Design review of a minibinder against a YwqK family antitoxin

The target is a YwqK family antitoxin from a toxin-antitoxin system of a Gemmatimonadota bacterium. Its site consists mostly of strands and loops, where aromatic side chains lie among charged ones.

Target sequence: MTRSLLLVCGLFLGGHAALSAQAPLNFNELIERRGVYLLRGTLEPYTGPVVAMWDAVLVRERGTLLNGRWDGVHETYYFEGQLEVRESWRSGVLHGPFESFFREGAPSDKGTYRDGLLEGPYESHWSRAMTMSPHANHMPDMGPMGELAERGNYAAGQPCGEWYRWVPQDGGGLRAEDPITYAPCP

Starting binder, 67 residues: RPPFEERRRLRNPEVREKFVEFLKNDFGFKYKEKDLPKVLQAILDFYELYGTLDPKEVIEFYNKNYA

Folding the sequences together gives this model.
């Protein structure tokens, strides 16, 4: 839904109709009160796209507000320009898929929210945060970039069913831990 | 890794900026303002690796790996 601006810009309409799509408001023109974003000048809840920038060119954060509350896709970016987090909101509450990435582009976390609570399949992956340093060869082995660290299911914010974890082992690589069994998923 | 919900909360830059202010005020942490994004990233990286935010260890980690 938040991609209607791109669709309009991509349409063959002779140009300027696509350019009339609503430009995002800079986030610094808003003030938050109790989870509602208001226009600074009028104190009215804002509806529309918003953006925050790292600089004149690079997006830091963007999303859509509906009556001052997050609604639809919300994205954050590393200052180098690549996507950090994409998540889904409904009426100011996390609802729908989310996915996050390490700076190098490899997946970090993936899952789903339902009404503000984790629900359904979840995955987490090993980071190279310690190895992104110029001194990475002197840091503990955190496992290969992008390999699974954890996988399982949530129900109403609680782990359920079988959960699988992989941890670094001496000498490199990962080893599987014994699965953890939680209460069955509903 | 620390639990996902705790890592997600720490991804909020305002939360980390408050921690940076704590480091500056109580531990004398100094950095160039242009490097704030790297400072914020170091805090997140340290937490994801160690599961804690010990001020002296975070400062040492930043200075060694990001400064």

The binder meets the site through its N-terminus and helices 1 and 3. Each mutant is made from, and compared with, the best design so far, called the incumbent. All structures and outcomes here come from computation, not experiment.

Glu5Arg versus the incumbent: predicted to be far weaker. In binder helix 1, the glutamate hydrogen-bonds to target Tyr113 and rests against Leu118. The mutant cannot be placed reliably, perhaps because arginine cannot replace glutamate as a hydrogen-bond acceptor.

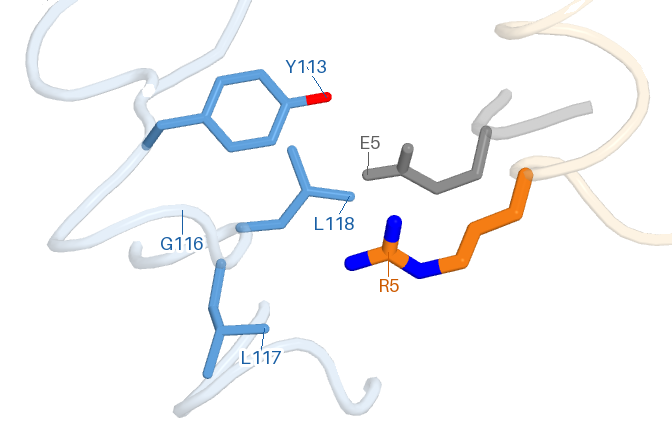
Glu5Arg laid onto the earlier pose near target Tyr113 and Leu118, with the old side chain gray, the new one orange and target residues blue. Throughout, dashed lines are the polar contacts of just the one model drawn; the text counts only contacts that most of the models share.

Under Asn12Leu, the interface is expected to become stronger. Neither side chain at this binder loop position keeps a lasting contact with the target, so the contacts do not explain the gain. The mutant becomes the incumbent.

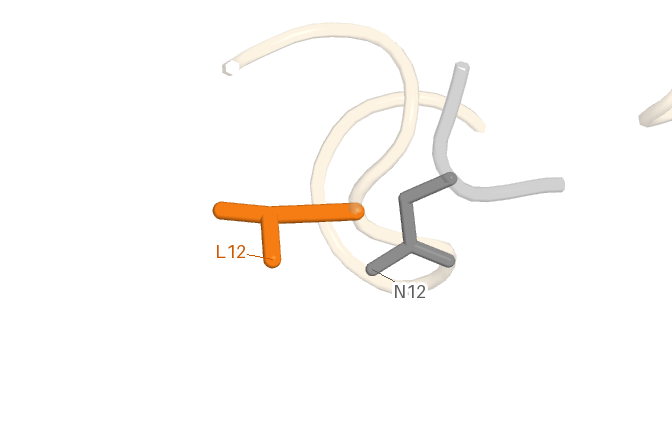
Asn12Leu, with no target residue near enough to draw.

Introducing Tyr50His into helix 3 decreases the binder's predicted affinity. Tyrosine hydrogen-bonds to target His138, whereas the shorter histidine finds no stable partner. The binder shifts and its Phe61 meets target Met139, but its Arg1 loses target Phe102 and Asp109, and its Gln41 loses target Glu84.

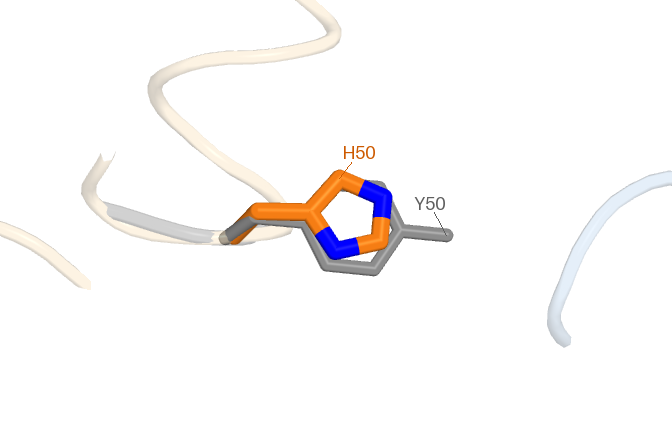
Tyr50His, with the old binder laid onto the new pose and no target residue within drawing range.

With Arg1Gln in place, the modelled binder engages the target far worse than the incumbent does. The N-terminal arginine lies against target Phe102 and Trp126, hydrogen-bonds to Ser108 and the His125 backbone, and forms a salt bridge with Asp109. Glutamine probably cannot sustain this network, and no dependable binding arrangement emerges.

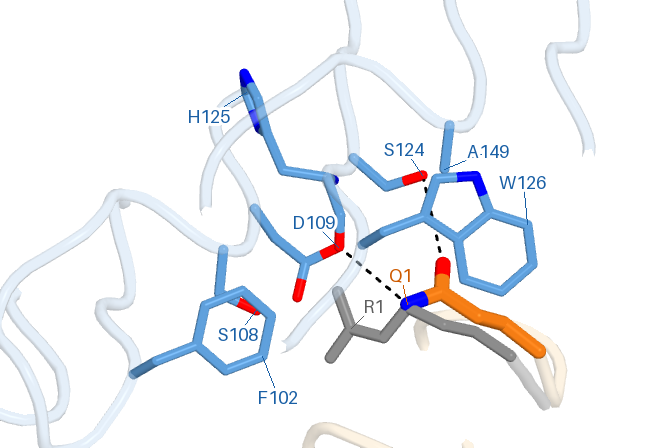
Arg1Gln among target Phe102, Ser108, Asp109, His125 and Trp126.

Lys64Arg versus the incumbent: predicted to be about equivalent. The helix 4 lysine only grazes target His138, while arginine leans on it and hydrogen-bonds to it. Binder Arg1 and Tyr66 also gain contacts with target Met130 and Arg103, respectively. These additions bring no clear benefit, and lysine stays.

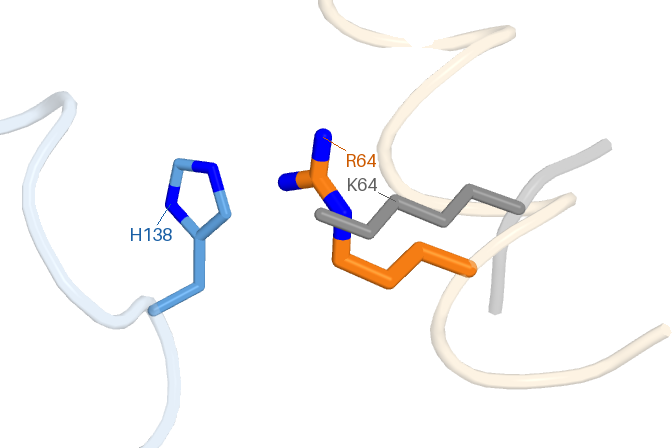
Lys64Arg beside target His138.

Under Arg1Lys, the interface is expected to weaken. Lysine keeps the contacts with target Trp126 and the His125 backbone but loses Phe102, Ser108 and Asp109. Binder Asp45 also loses its salt bridge to target Arg103. Positive charge alone seems a poor replacement for arginine's flat guanidinium group, which donates hydrogen bonds in several directions.

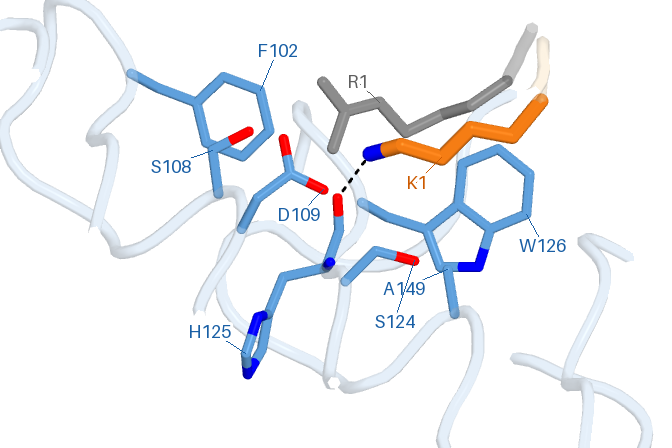
Arg1Lys among target Phe102, Ser108, Asp109, His125 and Trp126.

Introducing Glu21Asp leaves the binder's computed affinity essentially unchanged. Neither acid at this helix 2 position holds a contact with the target, so shortening the side chain plausibly matters little. The incumbent keeps glutamate.

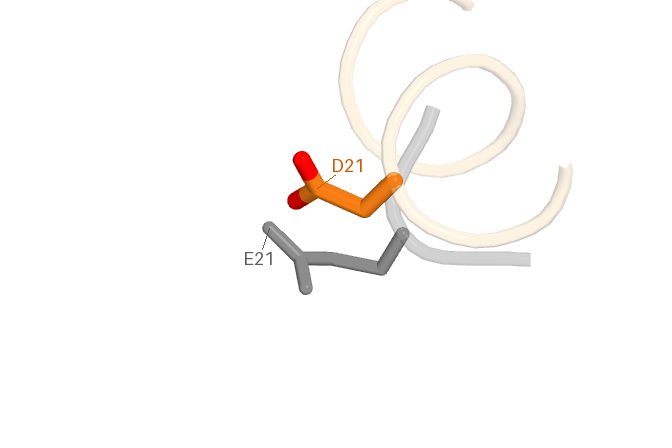
Glu21Asp, with no target residue close enough to show.

With Tyr50Arg in place, predicted engagement is worse than the incumbent's. The hydrogen bond to target His138 disappears, and binder Arg1 and Gln41 suffer the same losses as under Tyr50His. Gains elsewhere, including a salt bridge from binder Glu17 to target Arg60, do not compensate. Both substitutions suggest that tyrosine helps seat the wider interface.

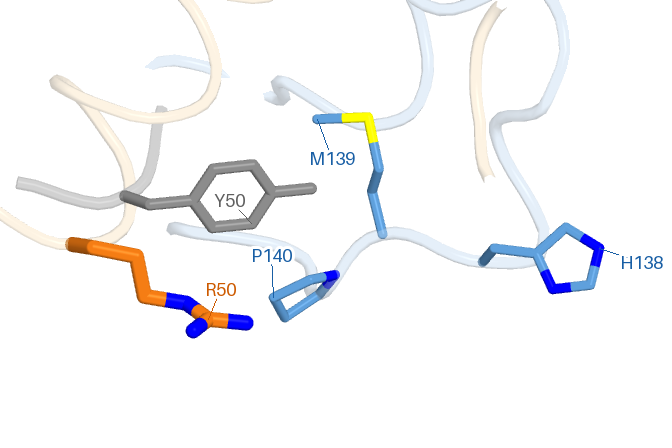
Tyr50Arg near target His138, Met139 and Pro140.

Arg8Trp versus the incumbent: predicted to be far weaker. This helix 1 arginine forms a salt bridge with target Glu87 and a hydrogen bond with Tyr113. Bulky, neutral tryptophan cannot supply that charge pairing, which may be why the mutant has no convincing placement.

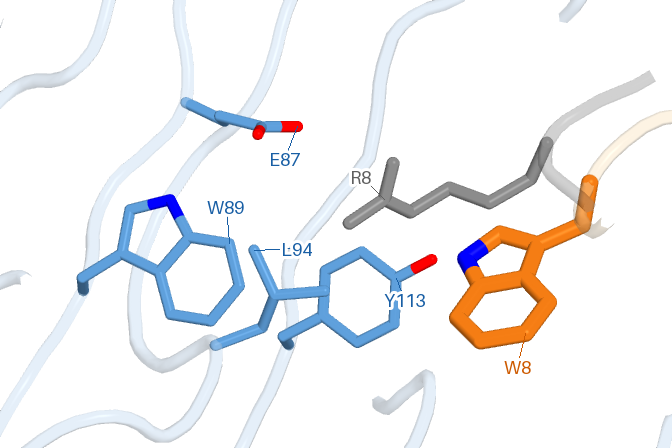
Arg8Trp laid onto the earlier pose, with target Glu87, Trp89, Leu94 and Tyr113.

Under Arg7Lys, the modelled interface becomes weaker. Lysine preserves the salt bridge from helix 1 to target Asp109 but drops the hydrogen bond to Tyr122. Binder Arg1 meanwhile trades target Phe102 and Ser108 for Ala149. The broader tip of arginine appears necessary to reach the acid and the tyrosine together.

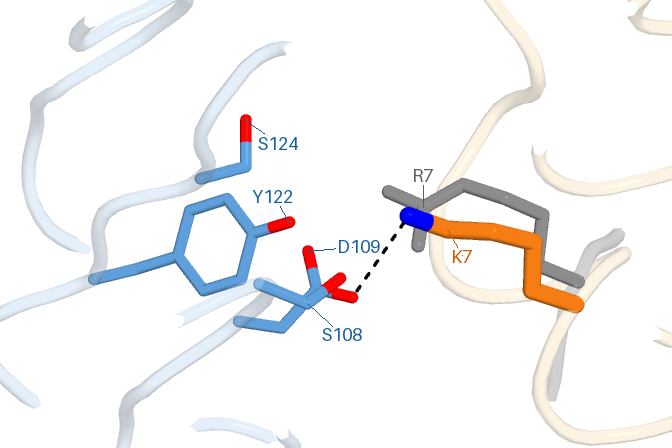
Arg7Lys with target Ser108, Asp109, Tyr122 and Ser124.

Introducing Gln41Arg into helix 3 lowers predicted affinity. Glutamine sits against target Trp54 and hydrogen-bonds to Glu84. Arginine instead meets target Tyr78 and forms a salt bridge with Glu84, but comes close to the positive Arg103. Repulsion may offset the new pairing, and binder Arg1 also loses target Phe102 and Asp109.

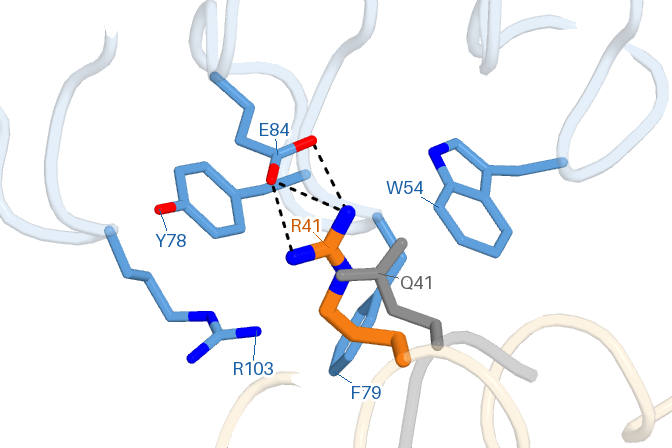
Gln41Arg among target Trp54, Tyr78, Glu84 and Arg103.

With Arg1His in place, the target is expected to be engaged far worse than by the incumbent. The mutant's position is too uncertain to assign contacts. Histidine is short and mostly neutral, and probably cannot span target Ser108, Asp109 and Trp126 as arginine does.

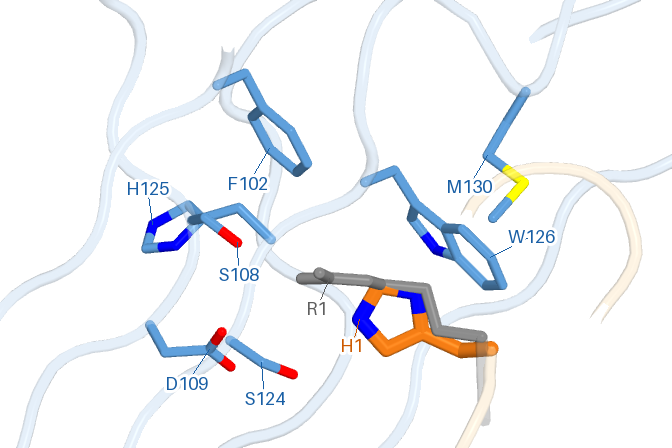
Arg1His near target Phe102, Ser108, Asp109 and Trp126.

Arg1Pro versus the incumbent: computed to be weaker. Proline nestles against target Trp126 and Ala149 but gives up Phe102 and all of arginine's polar contacts. Its nonpolar packing may explain why it costs less than glutamine or histidine.

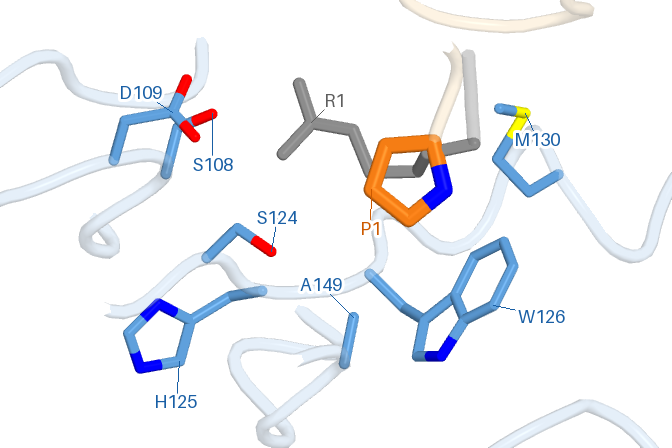
Arg1Pro near target Asp109, His125, Trp126 and Ala149.

Under Pro37Met, the interface is predicted to weaken. The helix 3 proline rests on target Trp54 and Arg60, while methionine reaches Phe79 instead. The binder shifts, and its Gln41 loses the hydrogen bond to target Glu84. A compact, rigid ring seems to suit this spot better than a long, flexible chain.

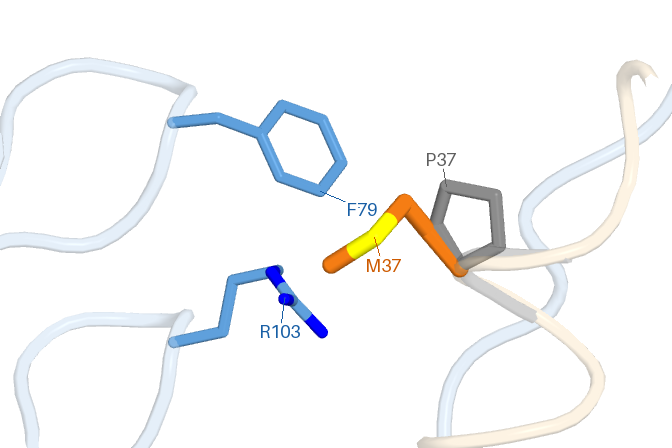
Pro37Met with target Phe79 and Arg103, the old binder laid onto the new pose.

Introducing Arg8Asn sharply decreases predicted affinity. Asparagine is neutral and probably too short to replace arginine's links to target Glu87 and Tyr113, and no reliable complex results. Since both a small polar residue and a large aromatic fare badly here, charge and reach are the likely requirements.

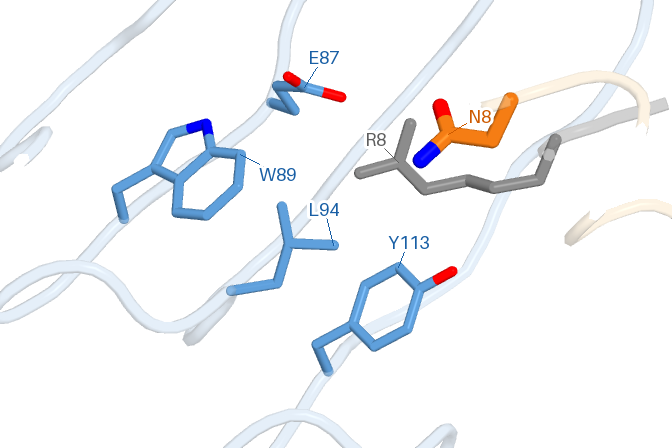
Arg8Asn with target Glu87, Trp89, Leu94 and Tyr113.

With Asp45Glu in place, predicted engagement is better than the incumbent's. The helix 3 aspartate pairs with target Arg103 but sits near the like-charged Glu84. Glutamate keeps the salt bridge and lies along target Arg103, its extra methylene apparently easing the repulsion. Binder Arg11 gains a salt bridge to target Glu87, and binder Gln41 gains hydrogen bonds to the target backbone at Tyr77 and Phe79. The substitution is carried forward.

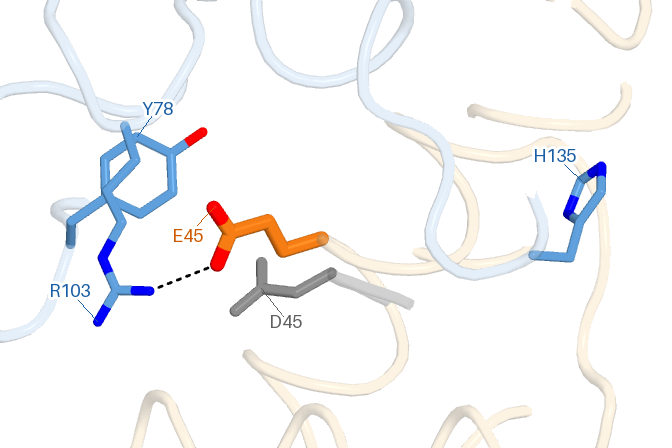
Asp45Glu with target Tyr78, Arg103 and His135.

Leu49Ile versus the incumbent: predicted to be stronger. This helix 3 position keeps its contact with target Phe102 and exchanges Ala129 for Ser127. Binder Arg1 leaves target Phe102 but gains hydrogen bonds to target Ser124 and the Ser108 backbone. Target Arg103 switches its hydrogen bond from the binder's Asn65 backbone to binder Tyr66. Isoleucine's branching may allow a better fit, and the substitution is kept.

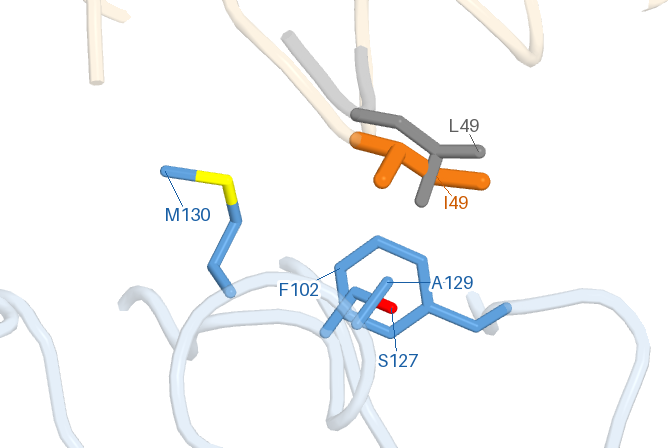
Leu49Ile with target Phe102, Ser127, Ala129 and Met130.

Under Asn65Gln, the modelled interface becomes neither clearly stronger nor weaker. Both amides at this helix 4 position merely brush target Phe79 and Arg103, so the added length seems to offer little. Asparagine stays.

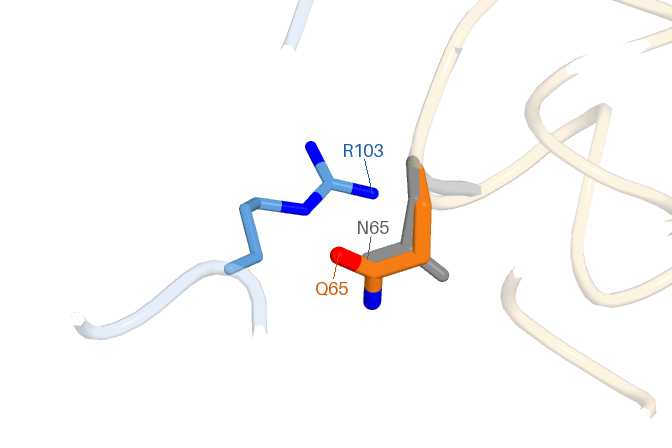
Asn65Gln beside target Arg103.

The best design overall carries Asn12Leu, Asp45Glu and Leu49Ile. Its interface is modelled with confidence and is predicted to be far better than that of the starting binder.

Final sequence: RPPFEERRRLRLPEVREKFVEFLKNDFGFKYKEKDLPKVLQAILEFYEIYGTLDPKEVIEFYNKNYA

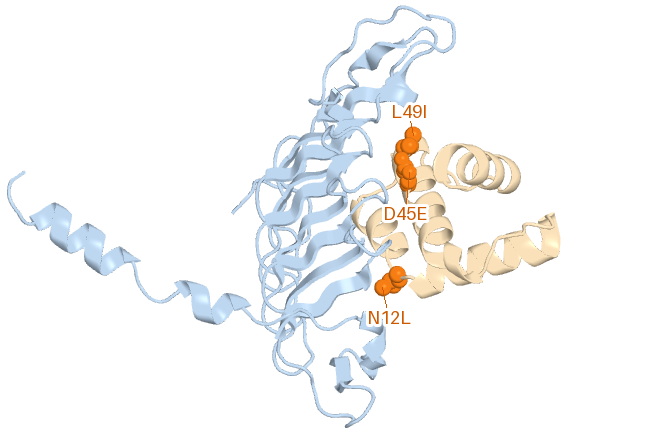
The whole final complex, with the target pale blue, the binder pale orange and the side chains that differ from the start as orange spheres.

The predictions favor arginine at binder positions 1, 7 and 8, where it pairs with target Asp109 or Glu87 while reaching neighboring residues, and glutamate at position 5, facing target Tyr113. Binder Phe4 sits among target Phe98, Tyr113, Leu118 and Tyr122, and binder Arg11 also pairs with target Glu87, although neither position is tested by substitution.

Along binder helix 3, they favor a compact proline at 37 against target Trp54, a neutral glutamine at 41 for hydrogen bonding, glutamate at 45 for target Arg103, isoleucine at 49 against target Phe102, and tyrosine at 50, which ends up on target Ala129 and Met130. Leucine is preferred at binder position 12 for no evident reason, while conservative changes at 21, 64 and 65 make little difference. The predictions argue against replacing the binder's arginines at 1, 7 and 8, against exchanging its rings at 37 and 50, and against placing like charges beside target Arg103 or Glu84.